# Mutating an antibody Fv against a Bartonella phage-related protein

The binder covers a mostly helical surface of a phage-related protein from Bartonella, where leucines and tyrosines lie among polar side chains, glutamates and a lysine.

Target: MIAEAERITSLVHDALQKLEKKATEEEIQTTYLVLSNGLKSPMGSDEKATALAYLYALEGISSWVLQTATKNALKGKAEGLNATFMPSTADFYRYCEKLESDIRFRANRLLKNLEKPEKGTNQKAPMPSERIEKPHRSLEEVLKGIEG

Starting Fv: VH: EVQLQESGPSLVKPSQTLSLTCSVTGDSSSRIIDSWIRKFPGNKLEYMGYINYRGKTYYHPSLKSRISITRDTSKNQYYLQLNSVTTEDTATYYCASFAQSVWGAGTTVTVSS VL: DIVLTQSPATLSVTPGDSVSLSCRASQSVGVYLHWYQQKSHESPRLLIKYINRRVSGIPSRFSGSGSGTDFTLSINSVETEDFGMYFCQQLLSDVETFGGGTKLEIK

Modelled complex:
């Protein structure tokens, strides 16, 4: 109970720490190669100029966010991106920012729910048994819910 | 890490063809553009051209009639061929990978009879 | 061709001095301007990419600034290992070009 909440809190903090690892230039180059091979390039696009723009625009992005965004774009799961064409650097960067922001928002909400039980003027419904069972969720399930 | 190393002759006679090899080692899976650059006596750098991951090439207009850049992905090598050399082609030749973030050690080629 | 003009051609300084090296482009190069250092008998080393983004491992005394056609590499408190050649490079066009270089030497 308290020990399980502390374990989950530690796991969420570890995930937030993992989010701080920045993508390497090689990882950004790999994202460009994967997207350019998996999606169509608009007619007349300059491959060198596009690659340079990706390296410029994506510097500082979390490695984890970059890899997740790349996978989602290839699978057509990146909301707001075209599933057929390689995204512009602006669109892809904004998607990465939104993805990181959503991850951070959900992680912080989970931490607050674990540390500060509901207090309020409204009568708290009995805590559902499945909510207590949430502390038994695997780290991967917590992270998947954040990406979600 | 990607590592690049140039190899080839150090002396070439005028009118002959200069042929250089760039050998790529280490983690090279992410290379987008592979380039050749040369440095003349007097410290002038010249970008000669590139080959990209799809095999498309670009050549500096002043060299276009006599330069060829090719690759062999099975050997993890790419090549420079410069035809009809003159003493003005005497330089240190560098291979470099994408945005010139990784450079080879350089190889000095003298064109002289 | 986009011409990059570096000045001065030679800059003689004492260790501890602060210096600025100029690179001027014949037309706008956007953010696509890099700075290199080359010491005797070494390959060029990338210092600054995209005008002002210091490469990992490059000392903080190096900084880049500028926009459009007018760019500067600054070295705050030059150290003895900093002497050598400095080149700017534009990557905007397929006809990439380098500046003529500035030699930083001990006074």
């Amino acid at each position: 109970m308290i020990a399980e909440a502390e374990r989950i809190t530690s796991l969420v903090h570890d995930a937030l720490q993992k989010l701080e690892k920045k993508a390497t230039e090689e990882e950004i180059q790999t994202t460009y190669l994967v997207l350019s091979n998996g999606l169509k390039s608009p007619m007349g696009s300059d491959e060198k100029a596009t690659a340079l723009a990706y390296l410029y625009a994506l510097e500082g992005i979390s490695s984890w966010v970059l890899q997740t965004a790349t996978k989602n774009a290839l699978k057509g799961k990146a909301e707001g991106l075209n599933a057929t064409f390689m995204p512009s650097t602006a669109d892809f960067y904004r998607y990465c920012e939104k993805l990181e922001s959503d991850i951070r928002f959900r992680a912080n909400r989970l931490l607050k729910n674990l540390e500060k039980p509901e207090k309020g003027t409204n009568q708290k419904a009995p805590m559902p048994s499945e909510r207590i069972e949430k502390p038994h969720r695997s780290l991967e399930e917590v992270l998947k819910g954040i990406e979600g | 890490e990607v590592q690049l190393q140039e190899s080839g002759p150090s002396l070439v006679k005028p009118s002959q063809t200069l042929s250089l090899t760039c050998s790529v080692t280490g983690d090279s899976s992410s290379r987008i553009i592979d380039s050749w650059i040369r440095k003349f006596p007097g410290n002038k750098l010249e970008y000669m051209g590139y080959i990209n991951y799809r095999g498309k090439t670009y050549y500096h207009p002043s060299l276009k009639s006599r330069i060829s850049i090719t690759r062999d992905t099975s050997k993890n090598q790419y090549y420079l061929q410069l035809n009809s050399v003159t003493t003005e082609d005497t330089a240190t030749y560098y291979c470099a990978s994408f945005a010139q973030s990784v450079w080879g050690a350089g190889t000095t080629v003298t064109v002289s009879s | 061709d986009i011409v990059l003009t570096q000045s001065p051609a030679t800059l003689s300084v004492t260790p501890g001095d602060s210096v600025s090296l100029s690179c001027r482009a014949s037309q706008s190069v956007g953010v696509y301007l890099h700075w290199y250092q080359q010491k005797s008998h070494e390959s060029p080393r990338l210092l600054i990419k995209y005008i002002n983004r210091r490469v990992s491992g490059i000392p903080s005394r190096f900084s880049g600034s500028g926009s459009g056609t007018d760019f500067t590499l600054s070295i705050n408190s030059v150290e003895t290992e900093d002497f050598g050649m400095y080149f700017c490079q534009q990557l905007l066009s397929d006809v990439e070009t380098f500046g003529g270089g500035t030699k930083l030497e001990i006074k």

All structures and binding effects here are computed predictions, with no experimental measurement behind them. HC and LC mark the binder's heavy- and light-chain residues, numbered sequentially along each chain, and residues without a chain label belong to the target. Each round mutates the reference, the best design so far.

## Round 1: LC V95→P

LC V95, in CDR-L3, has no lasting target contact. Proline is predicted to be helpful and enters the reference. It makes no steady contact either, but neighboring LC D94 trades an unfavorable approach to D46 for a salt bridge with K48. Proline may hold the loop in a better shape.

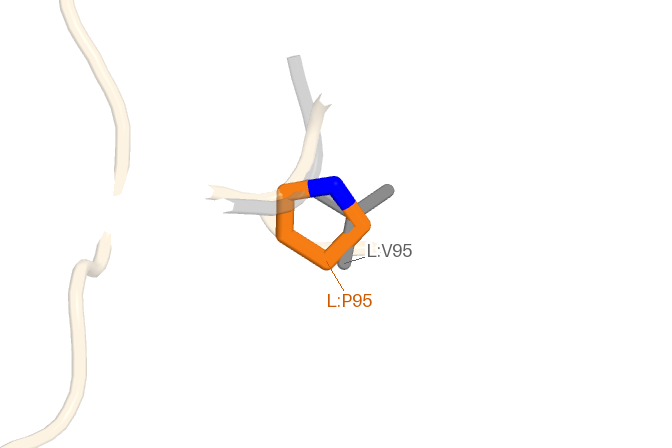
LC V95→P, old side chain gray and new orange, with no target residue (blue in close-ups) near enough to draw. These views use one predicted model apiece and draw its polar contacts as dashes; the text counts only contacts that most of the models share.

## Round 2: HC S29→F / HC S30→T / LC R53→L

In CDR-H1, HC S29 grazes L33 and HC S30 rests on T30. LC R53, in CDR-L2, bonds to the Y56 backbone and pairs with E59. The combination is predicted to be harmless but is not adopted. The new HC residues only skim the target, while LC L53 lies against Y56 and E59, perhaps offsetting the lost polar bonds.

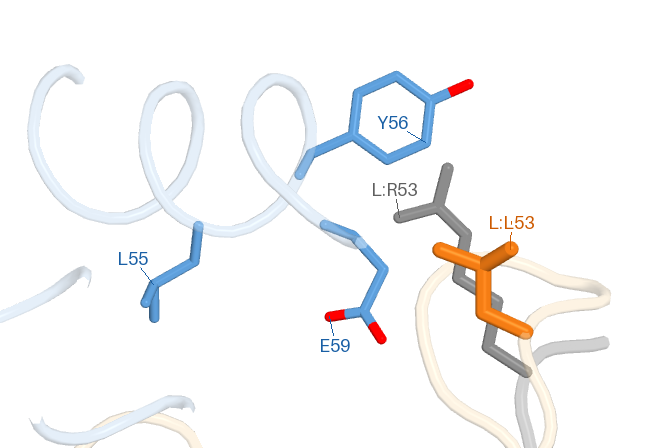
LC R53→L beside target L55, Y56 and E59.

## Round 3: HC S28→T / HC N52→S / HC A99→T

HC S28 has no stable contact, HC N52 in CDR-H2 brushes E47, and HC A99 in CDR-H3 brushes L52. The calculation favors this set, which joins LC P95 in the reference. HC S52 hydrogen-bonds to E47 and HC T99 to E25, while HC T28 stays unengaged. Hydroxyls plausibly suit these carboxylates, though no mutation can be credited alone.

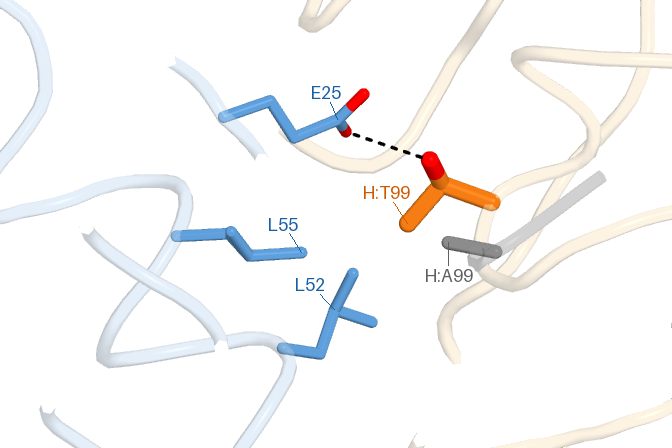
HC A99→T with target E25, L52 and L55.

## Round 4: LC D94→S

LC D94 forms a salt bridge with K48. Serine is predicted to impair binding severely. It finds no steady partner, probably because it is uncharged and too short to engage the lysine.

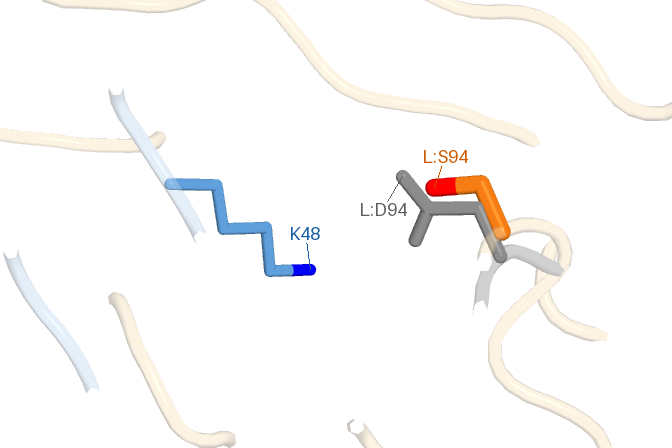
LC D94→S near target K48.

## Round 5: HC I32→V

HC I32, in CDR-H1, nestles against Q29, Y32, L33 and A51. Valine is predicted to be neutral, so the reference keeps isoleucine. Of these partners only A51 is lost, suggesting that a smaller branched hydrophobe suffices.

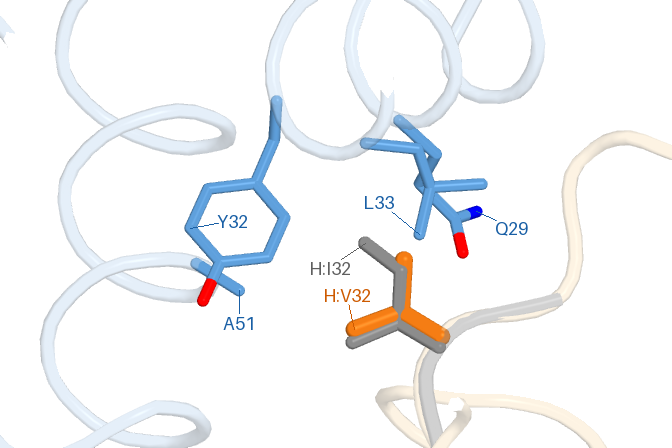
HC I32→V among target Q29, Y32, L33 and A51.

## Round 6: HC I33→E

HC I33 lies against K48. Glutamate is strongly disfavored by the calculation. It hydrogen-bonds to Q29 but sits near E47, and HC I32 loses its packing on Q29, Y32 and L33. Charge repulsion may displace the loop.

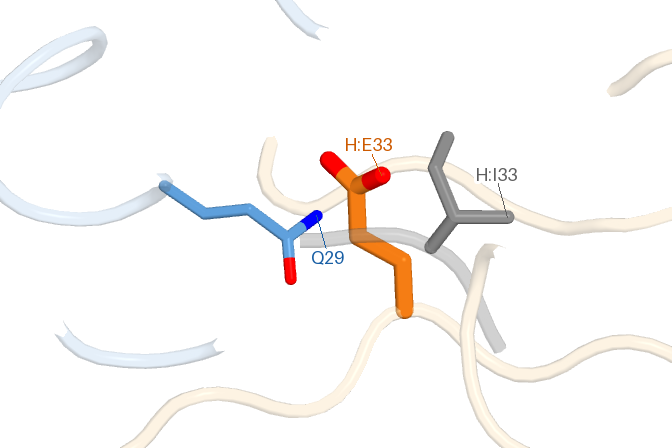
HC I33→E near target Q29, with the old binder overlaid on the new pose.

## Round 7: HC I32→V / HC F98→L / LC D94→N

HC I32 contacts the patch around L33, HC F98 in CDR-H3 covers K48, A51, L52 and L55, and LC D94 pairs with K48. The mutations are predicted to be harmless, leaving the reference unchanged. HC V32 packs as it did alone, HC L98 keeps the ring's partners, and LC N94 hydrogen-bonds to K48. In this combination, a neutral contact with the lysine appears sufficient.

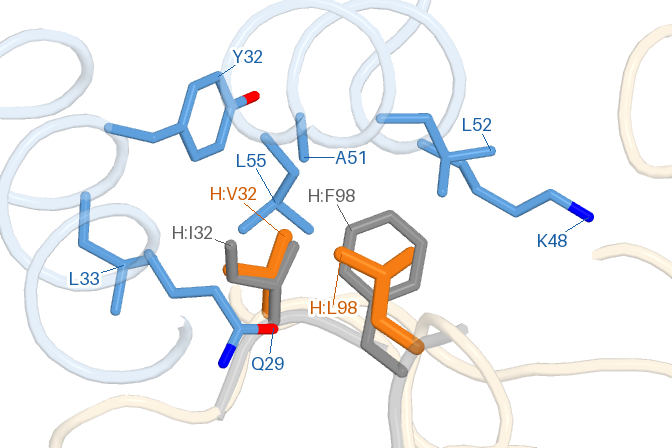
HC F98→L / HC I32→V with target Q29, L33, K48, A51, L52 and L55.

## Round 8: HC Y50→N / HC Y53→Q / LC L91→S

In CDR-H2, HC Y50 leans on K48, while HC Y53 hydrogen-bonds to Y32 and S36 and packs against Y32, L33 and E47. LC L91 grazes L52. The set is predicted to diminish binding. HC Q53 retains only L33, and HC N50 and LC S91 make marginal contact. Lost aromatic surface is a likely cause.

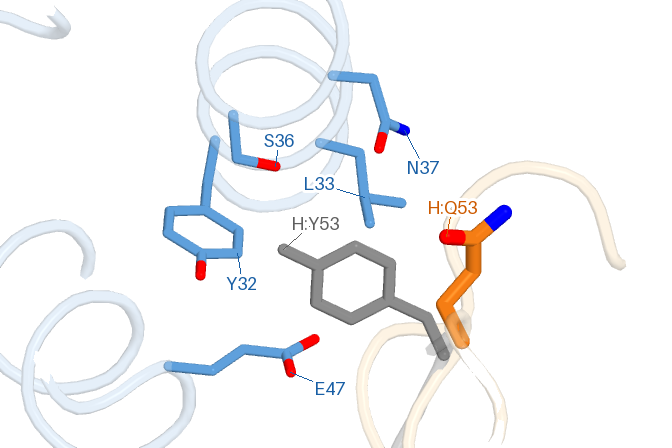
HC Y53→Q facing target Y32, L33, S36 and E47.

## Round 9: HC Y50→L / LC Y32→I / LC R53→K

HC Y50 touches K48, LC Y32 in CDR-L1 touches L52, and LC R53 holds Y56 and E59. The calculation heavily disfavors these replacements. HC L50 still meets K48, but LC I32 shifts to Y56, LC K53 hardly reaches E59, and HC I32 loses Q29 and Y32. The damage seems spread across both chains.

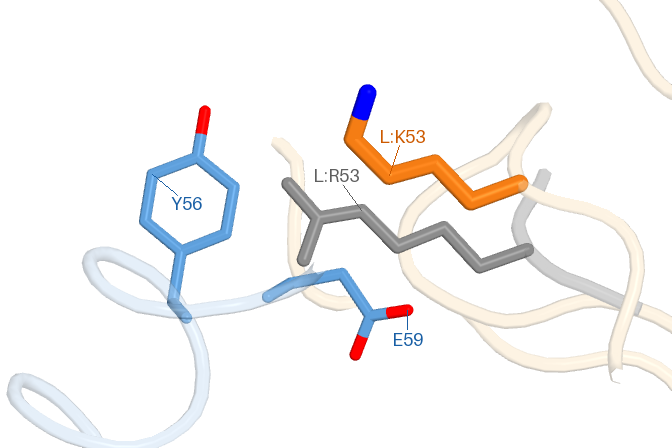
LC R53→K beside target Y56 and E59.

## Round 10: HC Y50→Q / HC Y53→L / LC R53→I

The HC tyrosines engage K48 and the patch around Y32, while LC R53 engages Y56 and E59. The combination is predicted to be very harmful. No reliable pose emerges, so new contacts cannot explain the result.

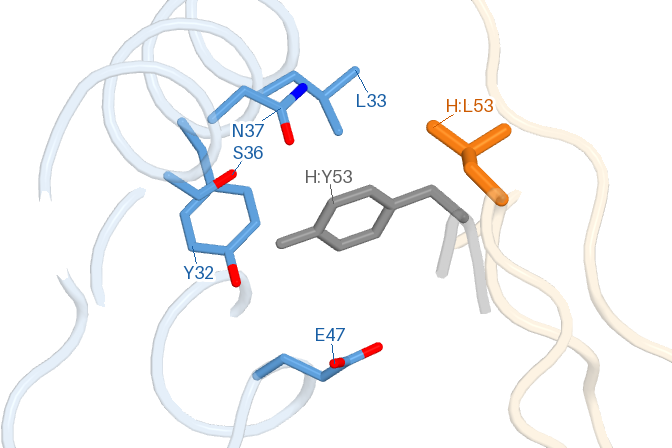
HC Y53→L overlaid on the reference pose, near target Y32, L33, S36 and E47.

## Round 11: HC I33→P / HC Y53→L / LC Y32→R

HC I33 rests on K48, HC Y53 bonds to Y32 and S36, and LC Y32 covers L52. These mutations are predicted to diminish binding sharply. HC P33 disengages, HC L53 packs against Q29 and L33 without hydrogen bonds, and LC R32 keeps L52 while bonding to the A49 backbone. HC I32 also loses packing, so proline may distort CDR-H1.

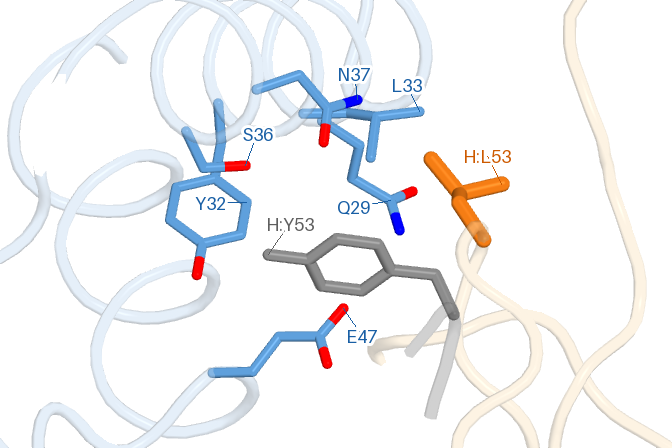
HC Y53→L with target Q29, Y32, L33 and S36.

## Round 12: HC F98→D / LC R53→S / LC E96→K

HC F98 covers the nonpolar patch around L52, while LC R53 and LC E96 form salt bridges with E59 and K48, respectively. The set is strongly disfavored by the calculation, and its pose is uncertain. Plausible causes include an acid on a hydrophobic patch and a lysine facing K48.

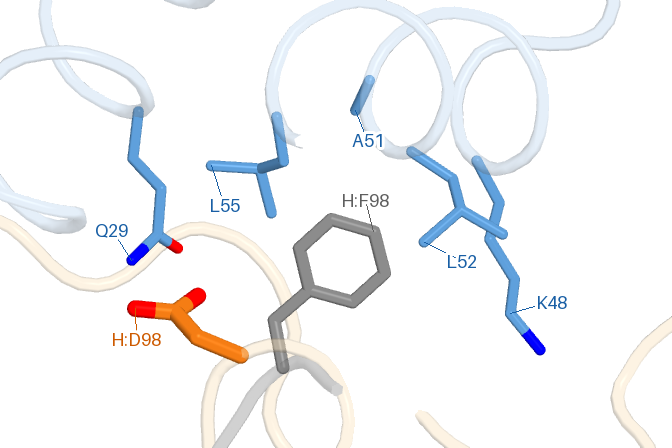
HC F98→D placed on the reference pose, among target K48, A51, L52 and L55.

## Round 13: LC Y32→I

LC Y32 sits against L52. Isoleucine alone is predicted to impair binding. It makes no lasting contact, and LC Y50 also loses its packing on L52. The larger ring probably supplies reach and supports that nearby tyrosine.

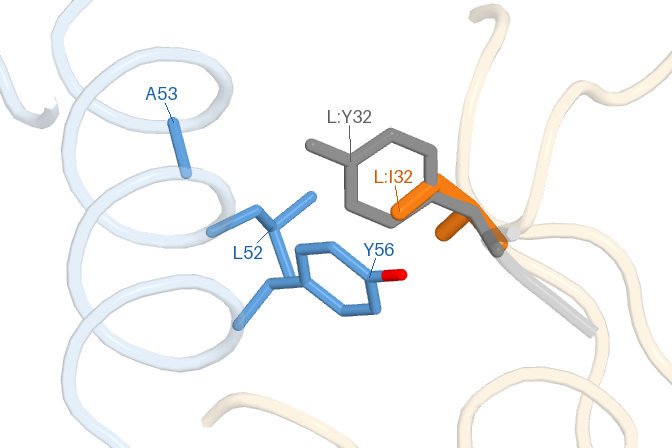
LC Y32→I near target L52, A53 and Y56.

## Round 14: HC R31→N / HC F98→Y / LC R53→L

HC R31 skims L33, HC F98 spans K48, A51, L52 and L55, and LC R53 bonds to Y56 and E59. Together the changes are predicted to be highly harmful. HC N31 has no steady partner, LC L53 packs as in round 2, and HC Y98 keeps only K48. The added hydroxyl may fit the nonpolar patch poorly, though its effect is not isolated.

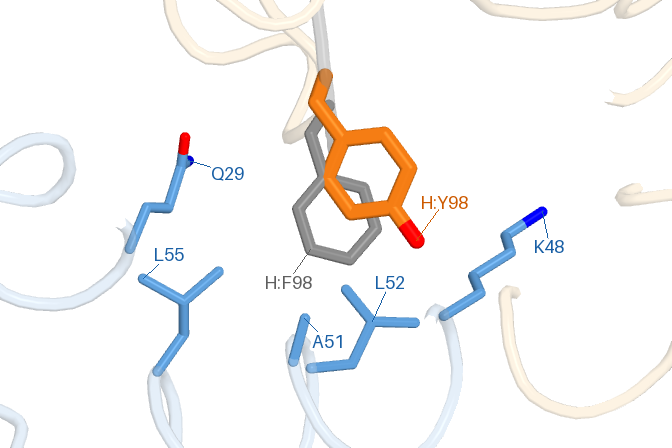
HC F98→Y with target K48, A51, L52 and L55.

## Round 15: LC V31→T / LC Y32→L / LC Y50→M

LC V31 meets Y56, LC Y32 meets L52, and LC Y50 in CDR-L2 meets both. The set is predicted to impair binding greatly. LC T31 and LC L32 lose contact, and LC M50 keeps only Y56. Hydrophobicity alone apparently cannot replace the rings' shape.

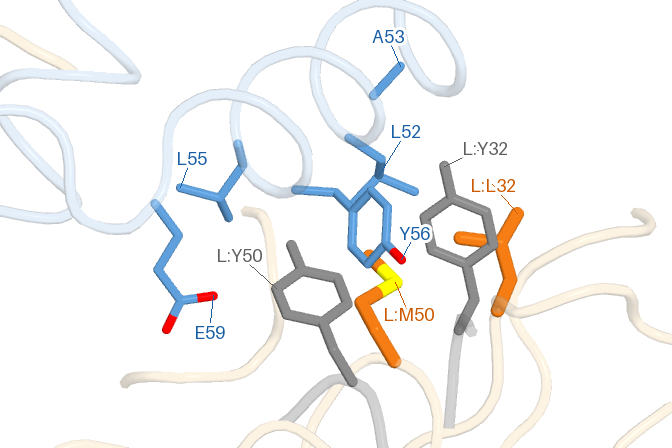
LC Y50→M / LC Y32→L around target L52, L55 and Y56.

## Round 16: HC F98→I / LC K49→R / LC Y50→E

HC F98 and LC Y50 both press on L52, and framework residue LC K49 pairs with E59. The calculation disfavors the variant by a wide margin and cannot place it with confidence. Glutamate may be ill suited to L52 and Y56, but no contacts are available to support this.

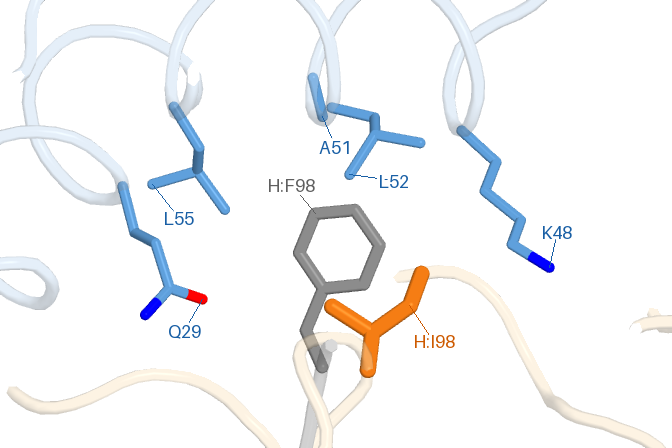
HC F98→I superposed on the reference pose, with target K48, A51, L52 and L55.

## Round 17: HC I32→V / HC I33→M / HC S52→N

HC I32 covers the patch around L33, HC I33 touches K48, and HC S52 bonds to E47. The combination is predicted to diminish binding markedly. HC N52 preserves the E47 bond, but HC V32 disengages and HC M33 only brushes Q29 and L33. Since valine alone is tolerated, methionine or the combination may unseat CDR-H1.

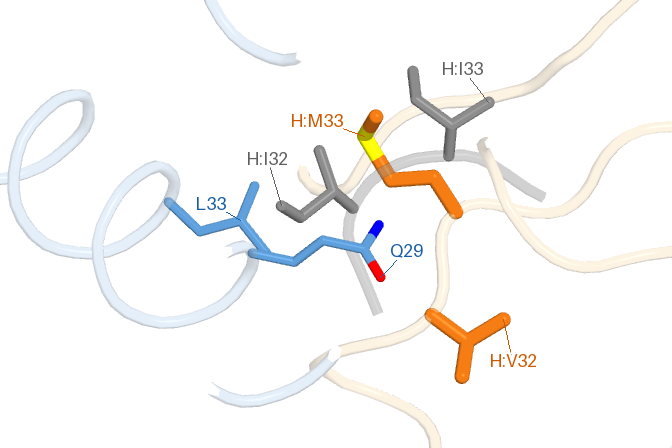
HC I32→V / HC I33→M near target Q29 and L33, with the old binder overlaid on the new pose.

## The resulting design: HC S28→T / HC N52→S / HC A99→T / LC V95→P

The reference from round 3 is the best overall. It is predicted to improve binding over the start, with a confidently modelled interface.

Final Fv: VH: EVQLQESGPSLVKPSQTLSLTCSVTGDTSSRIIDSWIRKFPGNKLEYMGYISYRGKTYYHPSLKSRISITRDTSKNQYYLQLNSVTTEDTATYYCASFTQSVWGAGTTVTVSS VL: DIVLTQSPATLSVTPGDSVSLSCRASQSVGVYLHWYQQKSHESPRLLIKYINRRVSGIPSRFSGSGSGTDFTLSINSVETEDFGMYFCQQLLSDPETFGGGTKLEIK

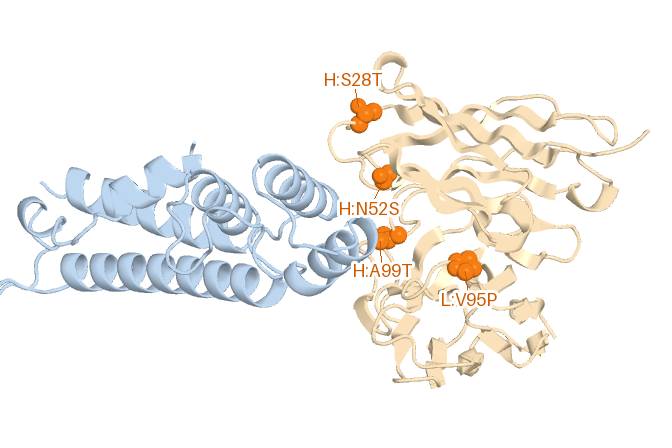
The final complex, target pale blue and binder pale orange, with mutated side chains as orange spheres.

## What this target wants

The predictions favor nonpolar side chains on the helices: isoleucine or valine at HC 32 against L33, and phenylalanine at HC 98 over A51, L52 and L55, with leucine tolerated in one combination. They favor tyrosines at LC 32 and LC 50 around L52, and at HC 53 by Y32 and S36, although only LC 32 is tested alone.

K48 is best served by packing from HC I33 and HC Y50 and by polar partners at LC 94 and LC 96, with proline between them. The glutamates appear to suit hydroxyls at HC 52 and HC 99 and basic residues at LC 49 and LC 53, though the latter salt bridge seems dispensable.

The calculations argue against serine at LC 94, isoleucine at LC 32 and glutamate at HC 33. Less directly, they discourage polar groups at HC 98, positive charge facing K48, and removing several interface tyrosines at once.